Designing a nanobody against a single-stranded DNA-binding protein

The target is the single-stranded DNA-binding protein of Mesomycoplasma: MLNKTFVIGEIVSNITTGQTGPSNLTFARFKIEVKNKNNQKPTNFFVIGFGSKTKIANEVTVGDLVFIQGQVGLSSFQNEKQERIFYQEIKIEDYQIISKKPAKIEHPSQLKTHIEIDKQQQNKIFHEIFPDFE

The starting binder is this nanobody, numbered sequentially rather than by an antibody scheme: EVQLVESGGGLVQPGGSLRLSCAASGFIFSDNPTSWVRQAPGKGLEWIGRINSSGSTAYNPSLESLVTISRDNSKNTLYLQMNSLRAEDTATYYCARSAIDPDFPGPRPLYWGQGTTVTVSS

Co-folded model of the target and the binder:
């Protein structure tokens, strides 16, 4: 049986951290957006990391491009009507930061410069992370 | 610093009643949802219920007739009233502060107290 998922996407939510219970097992969760080809609507994925994978919360912020390797799991909660609601999320097994969003920019000329650098940096980082794609 | 401290646990006979307290510091209950959760020995966590910022409550349907959640905002304290206690209600009881994030389908607990132990035994 195989349950593996690989995505590269932009972080589009704040990173929320907390504890799953009184036993101090920590989590970090966020949402990523993956742009699809052919003018299709982007796809959002909920992502969660536990224990040592919560380090990602200290390394990334909204706008960063990340590679996530993990398994799709089912999570649930009980709503105010006492109904159990289920949703899918990616449990992080490994991650890599592909590129960092530039510092907040108030002027368009500064934004254009950072965008151009990010594209070149993203291509370089991809080959460093996936050398076997040669 | 956010802290949650449960109290009021102890030994109680079957059929008895008990009121647990959760004192909060570092935040105000009226700003965030807070839950009661219990864990029986050797079992997983079981959600009991919650009170949201407006004071509205929701309960686990299997426990709804046995428990009542309330709070006193002037004392920054959350309460769990339990009635008609049974041996199966023996557990460690925790309060947990949750956050609601509109970017996500549901809340997740962020902070937990150390718990207070309730033993129902004759």
């Amino acid at each position: 049986m195989l349950n593996k998922t690989f995505v590269i996407g932009e972080i589009v939510s704040n990173i929320t951290t907390g504890q799953t219970g009184p036993s101090n097992l920590t989590f970090a969760r966020f949402k990523i957006e993956v742009k699809n080809k052919n003018n299709q609507k982007p796809t959002n994925f909920f992502v969660i990391g536990f224990g040592s994978k919560t380090k990602i919360a200290n390394e990334v912020t909204v706008g960063d491009l990340v590679f996530i390797q993990g398994q799709v799991g089912l999570s649930s909660f009980q709503n105010e009507k006492q109904e159990r609601i289920f949703y899918q999320e990616i449990k992080i097994e490994d991650y890599q930061i592909i590129s960092k969003k530039p510092a907040k920019i108030e002027h368009p000329s500064q934004l254009k410069t950072h965008i151009e650098i990010d594209k070149q940096q993203q291509n370089k980082i991809f080959h460093e992370i996936f050398p076997d794609f040669e | 610093e956010v802290q949650l401290v449960e109290s009021g646990g102890g030994l109680v006979q079957p059929g008895g009643s008990l009121r647990l307290s959760c004192a909060a510091s570092g935040f105000i209950f009226s700003d965030n949802p807070t839950s009661w959760v219990r864990q029986a020995p050797g079992k997983g966590l079981e959600w009991i219920g919650r009170i949201n910022s407006s004071g509205s409550t929701a309960y686990n349907p299997s426990l709804e007739s046995l428990v009542t959640i309330s709070r006193d905002n002037s004392k920054n304290t959350l309460y769990l009233q339990m009635n008609s206690l049974r041996a199966e209600d023996t557990a460690t009881y925790y309060c947990a502060r949750s956050a609601i994030d509109p970017d996500f389908p549901g809340p997740r607990p962020l902070y937990w107290g150390q718990g207070t132990t309730v033993t129902v035994s004759s």

All structures and outcomes here come from comparing computed predictions, and none is measured.

How does F104Y change affinity for the target? It is predicted to raise it, and this variant becomes the template on which further changes are made. The starting binder has no reliable placement on the target. Now Tyr104, in the binder's CDR3 loop, rests against target Arg29, Phe30, Phe46 and Val47 and hydrogen-bonds to Glu89. Tyrosine adds only a hydroxyl to phenylalanine, so that bond probably helps locate the ring.

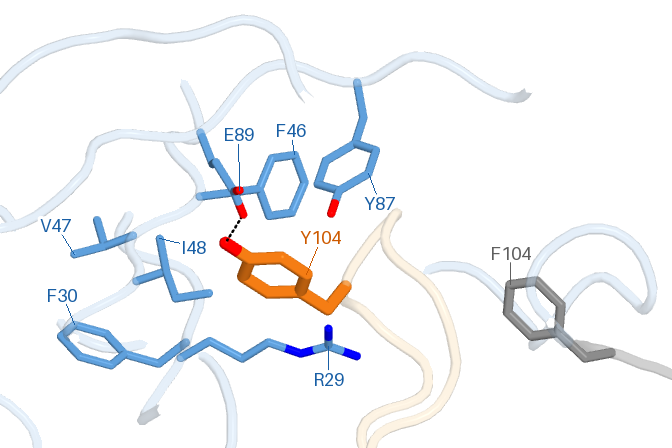
F104Y near target Arg29, Phe46 and Glu89, with the old binder laid onto the new pose, the old side chain gray, the new one orange and target residues blue. Throughout, dashed lines are the polar contacts of just the one model drawn; some don't hold up in repeat predictions, and the text doesn't count them.

Could R108F/L110D give the binder a tighter hold? No, the modelled hold stays similar, and the template stands. These CDR3 positions give up packing on target Phe126, Phe130 and Phe133 and a backbone bond with Gln19. Binder Phe108 instead lies against target Thr16, Phe27 and Arg29, while Asp110 only grazes the surface. The binder shifts, and CDR2 gains contacts with target Gln78 and Glu80, perhaps offsetting the losses.

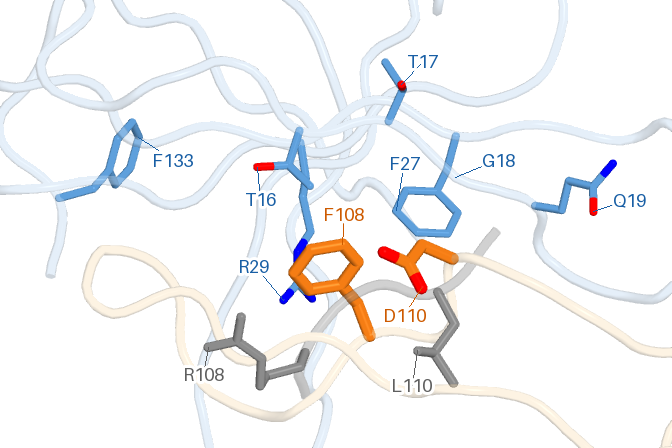
R108F/L110D with target Thr16, Gln19, Phe27, Arg29 and Phe133.

With A96Q/P107F, would the binder hold on more firmly? No, less firmly, the prediction says. In the template's CDR3, Ala96 hardly reaches the target, whereas Pro107 packs against target Phe77 and Tyr87 and bonds through its backbone to Arg29. The variant cannot be placed with confidence. Losing proline's stiffness may matter, but this round does not separate the changes.

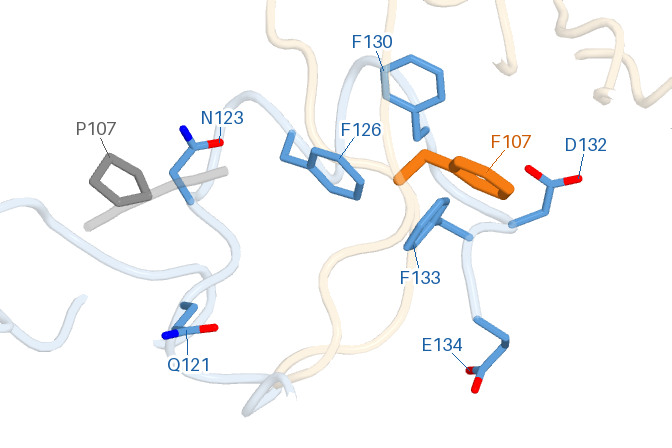
P107F laid onto the earlier design's pose, with target Phe126, Phe130 and Phe133.

What does R97V/P107D do to affinity? It probably lowers it sharply. Binder Arg97, in CDR3, only brushes target Phe130, and Pro107 is again replaced, leaving no dependable pose. A charged aspartate seems a poor partner for the aromatic rings that proline touches, though the valine could also disturb the loop.

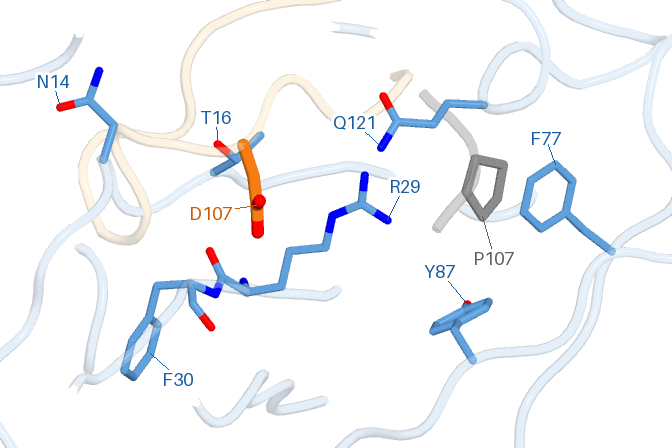
P107D laid onto the earlier design's pose, with target Arg29, Phe77 and Tyr87.

Could Y104W tighten the hold? No, a far looser hold is predicted, with no settled binding position. Tryptophan remains aromatic, but it is bulkier and lacks tyrosine's hydroxyl. It probably cannot both fit beside target Phe30 and Phe46 and bond to Glu89.

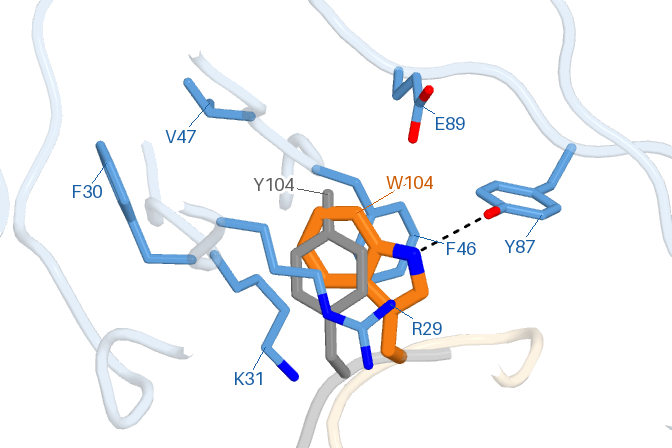
Y104W among target Arg29, Phe30, Phe46 and Glu89.

Would a binder carrying P109Y hold on more firmly? Yes, more firmly in the model, and the change joins the template. In CDR3, Pro109 packs against target Thr16, while its replacement only skims Gln19 and Phe27. The binder shifts, bringing its framework Trp47 against target Glu80. The tyrosine's own contacts do not explain the gain, which may come from this repositioning.

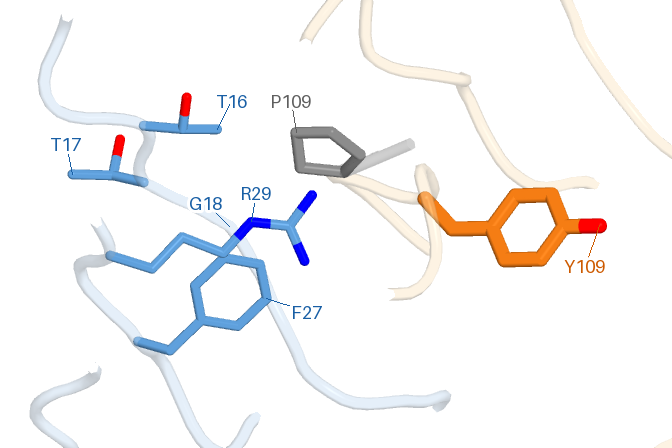
P109Y with target Thr16, Thr17 and Phe27.

How does D101N/D103Y affect affinity? Predicted affinity falls steeply, and the pose becomes uncertain. In the template's CDR3, Asp101 hydrogen-bonds to target Thr16 and forms a salt bridge with Arg29, while Asp103 makes only glancing contact. Asparagine keeps roughly the same shape but lacks the charge a salt bridge needs. That is a plausible cause, although the bulky tyrosine may contribute.

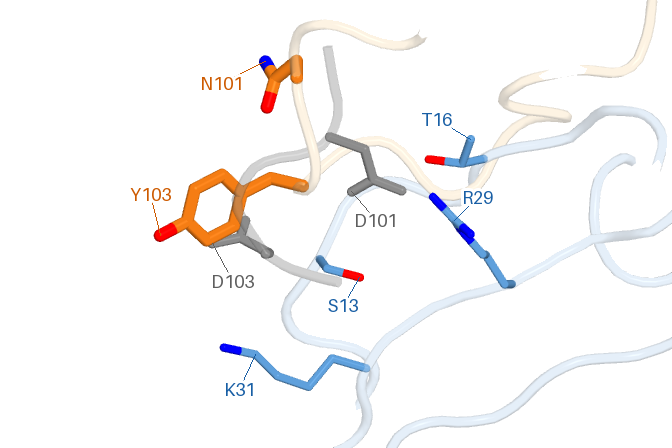
D101N/D103Y laid onto the earlier design's pose, with target Ser13, Thr16, Arg29 and Lys31.

Could P107N give a tighter hold? No, the computed hold is looser. Proline's packing against target Phe77 and Tyr87 disappears, and asparagine finds no lasting contact. Binder Gly106 takes over the backbone bond to target Arg29, and binder Asp103 and Arg108 gain some packing, but Trp47 leaves target Glu80. This lone change suggests that proline's rigid, nonpolar ring suits the aromatic patch better than a flexible amide.

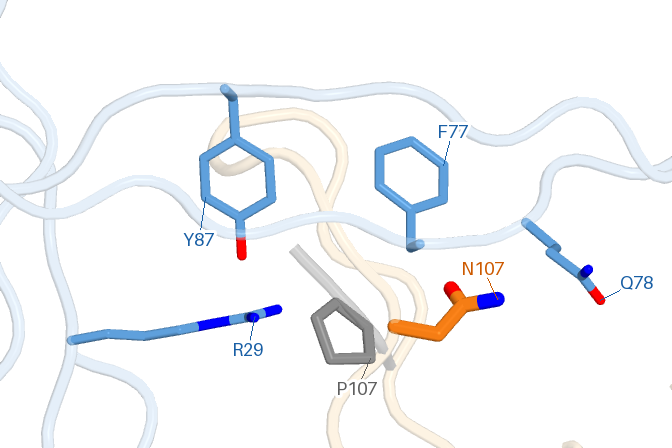
P107N beside target Arg29, Phe77 and Tyr87.

Given N32Y/Y104F, would the binder hold on more firmly? No, it is expected to hold far less firmly, and no clear pose emerges. Binder Asn32, in CDR1, has no stable contact to lose. Binder Tyr104, however, hydrogen-bonds to target Glu89 and the backbone of Val47 in this template. Removing its hydroxyl is the likelier cause, though an effect of N32Y cannot be excluded.

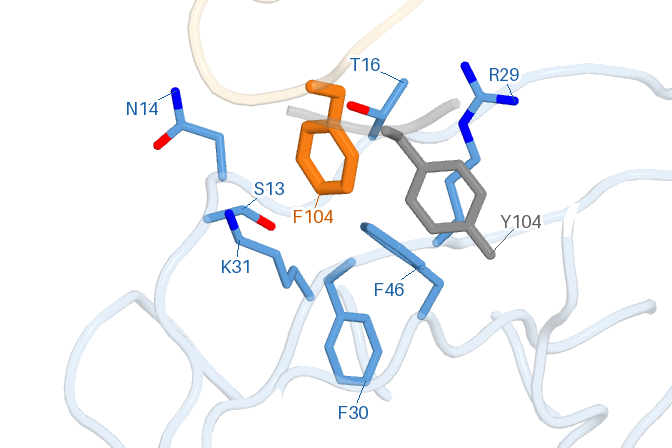
Y104F laid onto the earlier design's pose, with target Arg29, Phe30 and Phe46.

How does Y104W change affinity now that the template carries Tyr109? It probably lowers it greatly again. Tyrosine's packing and its bonds to target Val47 and Glu89 give way to an unresolved placement. The shifted binder seems no better able to accommodate the larger ring.

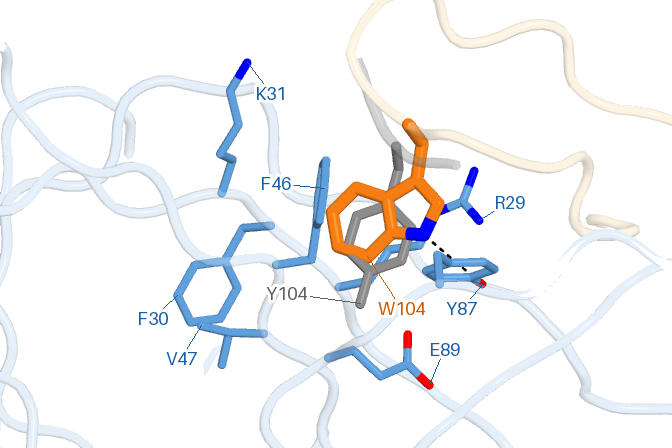
Y104W with target Phe46, Val47, Tyr87 and Glu89.

Could A58K/G106A strengthen the hold? Yes, a tighter hold is predicted, and both changes enter the template. In CDR2, Ala58 scarcely reaches target Glu80, whereas the longer, positive Lys58 forms a salt bridge with it. In CDR3, Ala106 turns glycine's faint contacts into packing against target Phe77 and Tyr87 and a backbone bond to Arg29. Nearby, binder Tyr104 trades target Val47 for Tyr87, which binder Pro107 releases. Charge pairing and the added methyl group both look helpful, but neither is tested alone.

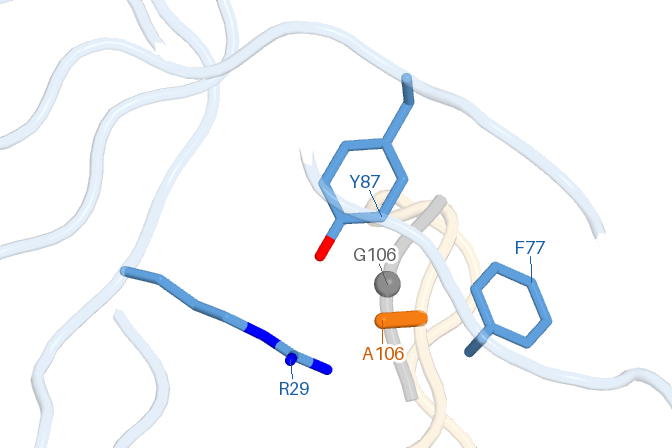
G106A beside target Arg29, Phe77 and Tyr87.

Would D101W/P105L make the binder hold on more firmly? No, far less firmly according to the model, which finds no convincing pose. Tryptophan cannot reproduce the salt bridge from binder Asp101 to target Arg29. Leucine replaces a CDR3 proline that nestles against target Phe46 and Tyr87 and may shape the loop. Either loss could account for the result.

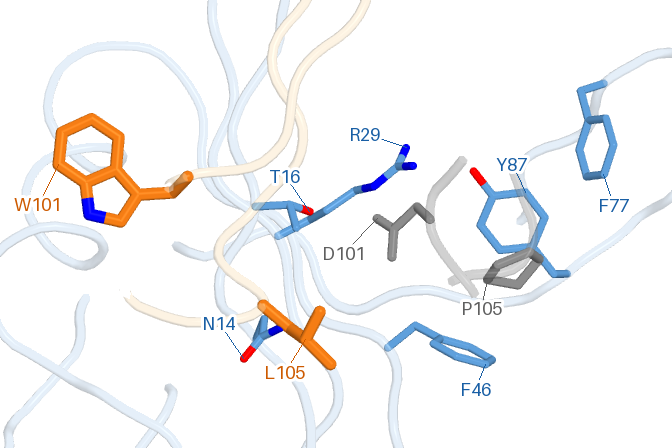
D101W/P105L laid onto the earlier design's pose, with target Thr16, Arg29, Phe46 and Tyr87.

What does Y104S do to affinity? It is predicted to lower it severely, leaving the binder without a defined position. Serine has a hydroxyl but no ring to lay against target Arg29, Phe30, Phe46 and Tyr87, and it is probably too short to reach Glu89. A hydroxyl alone appears insufficient.

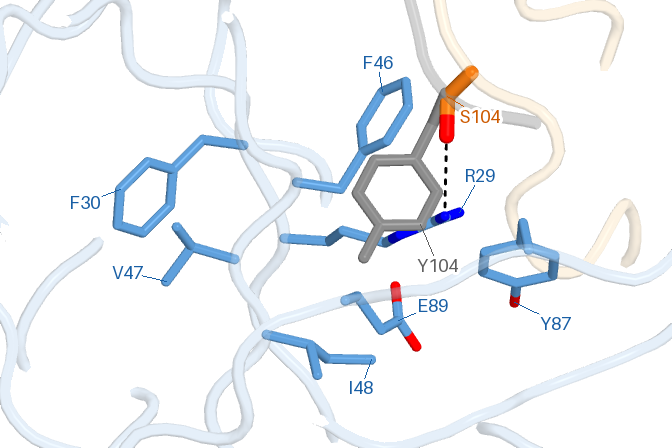
Y104S among target Arg29, Phe30, Phe46, Tyr87 and Glu89.

Could Y104F by itself give a tighter hold? No, the modelled hold loosens. The ring still lies against target Arg29, Phe30 and Phe46, but it exchanges Tyr87 for Ser13 and loses the bond to Glu89. As the binder shifts, its Asn60 and Pro107 lose hydrogen bonds, and its Arg108 comes close to the similarly charged target Arg29. This round isolates the hydroxyl and supports its role in aligning the interface.

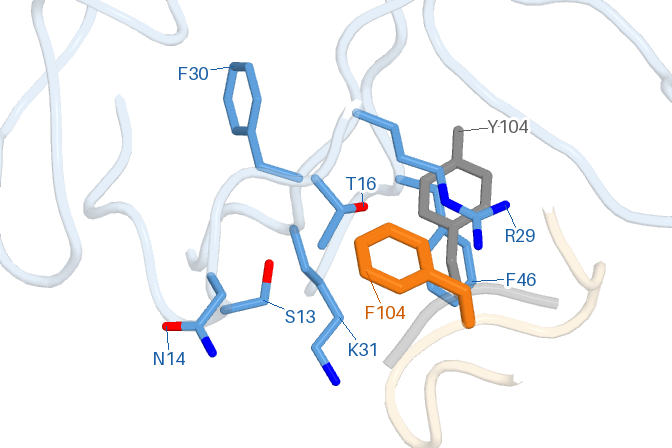
Y104F with target Ser13, Arg29, Phe30 and Phe46.

With Y104W/R108H, would the binder hold on more firmly? No, it is predicted to hold much less firmly, with no trustworthy pose. Besides Tyr104, the binder loses Arg108, which lies along target Thr16 and Phe27 and bonds to the backbone of Thr17. Tryptophan alone is very costly in earlier templates, so this round says little about histidine.

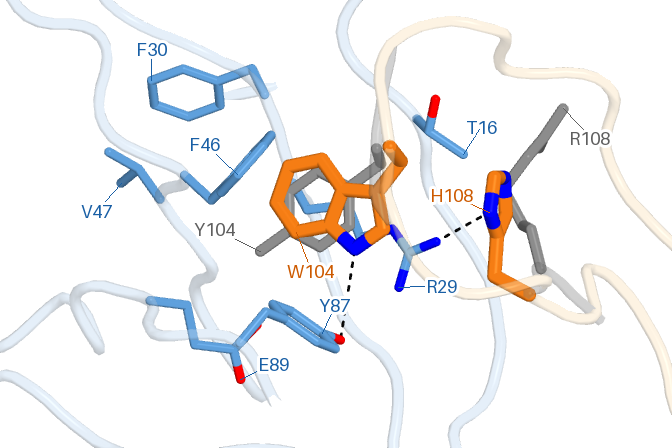
Y104W/R108H with target Thr16, Arg29, Phe46 and Glu89.

How does R108A/L110D change affinity? It probably raises it greatly, and both changes are kept. Binder Ala108 retains contact with target Phe27 but gives up arginine's contacts with Thr16 and Thr17. Binder Asp110, like leucine before it, only skirts target Thr17 to Gln19, and binder Asn60 loses its hydrogen bond to target Gln82. These contacts do not explain the gain. Less positive charge near target Arg29 might help, but R108F/L110D makes the same charge change without benefit in an earlier template, so side-chain size or the surrounding pose presumably matters too.

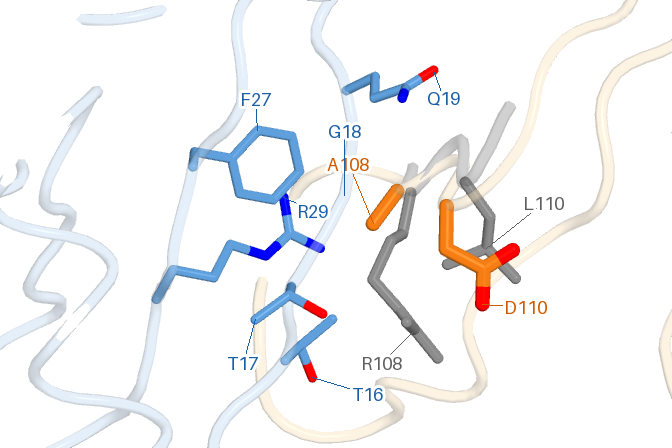
R108A/L110D with target Thr16, Thr17, Gln19, Phe27 and Arg29.

The best design overall carries A58K/F104Y/G106A/R108A/P109Y/L110D, has a confidently modelled interface and is predicted to bind far better than the start: EVQLVESGGGLVQPGGSLRLSCAASGFIFSDNPTSWVRQAPGKGLEWIGRINSSGSTKYNPSLESLVTISRDNSKNTLYLQMNSLRAEDTATYYCARSAIDPDYPAPAYDYWGQGTTVTVSS

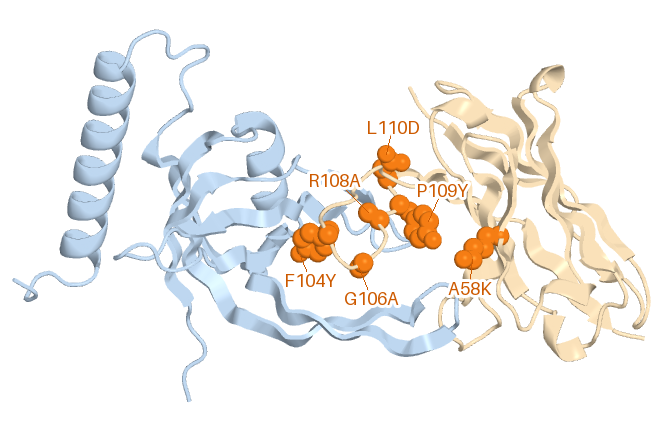
The whole final complex, with the target pale blue, the binder pale orange and side chains that differ from the start as orange spheres.

For this target, the predictions favor an interface carried by CDR3 and centered on binder Tyr104, whose ring packs among target Arg29, Phe30, Phe46 and Tyr87 while its hydroxyl reaches Glu89. They favor aspartate at binder position 101, facing target Thr16 and Arg29. Compact, nonpolar Pro105, Ala106 and Pro107 cover the target's aromatic Phe46, Phe77 and Tyr87, and this stretch also offers backbone bonds to target Arg29.

Around that core, target Glu80 is met by the binder's positive Arg50 and Lys58 and its aromatic Trp47. A small residue at binder position 108 is favored together with aspartate at 110, as is Tyr109, whose backbone pairs with that of target Gln19. The binder's framework Leu45, Tyr94 and Trp112 add packing around target Pro22.

The predictions argue against phenylalanine, tryptophan or serine at binder position 104 and against asparagine at 107. Other replacements of binder Asp101, Pro105 or Pro107 also look best avoided, though that evidence comes only from paired changes.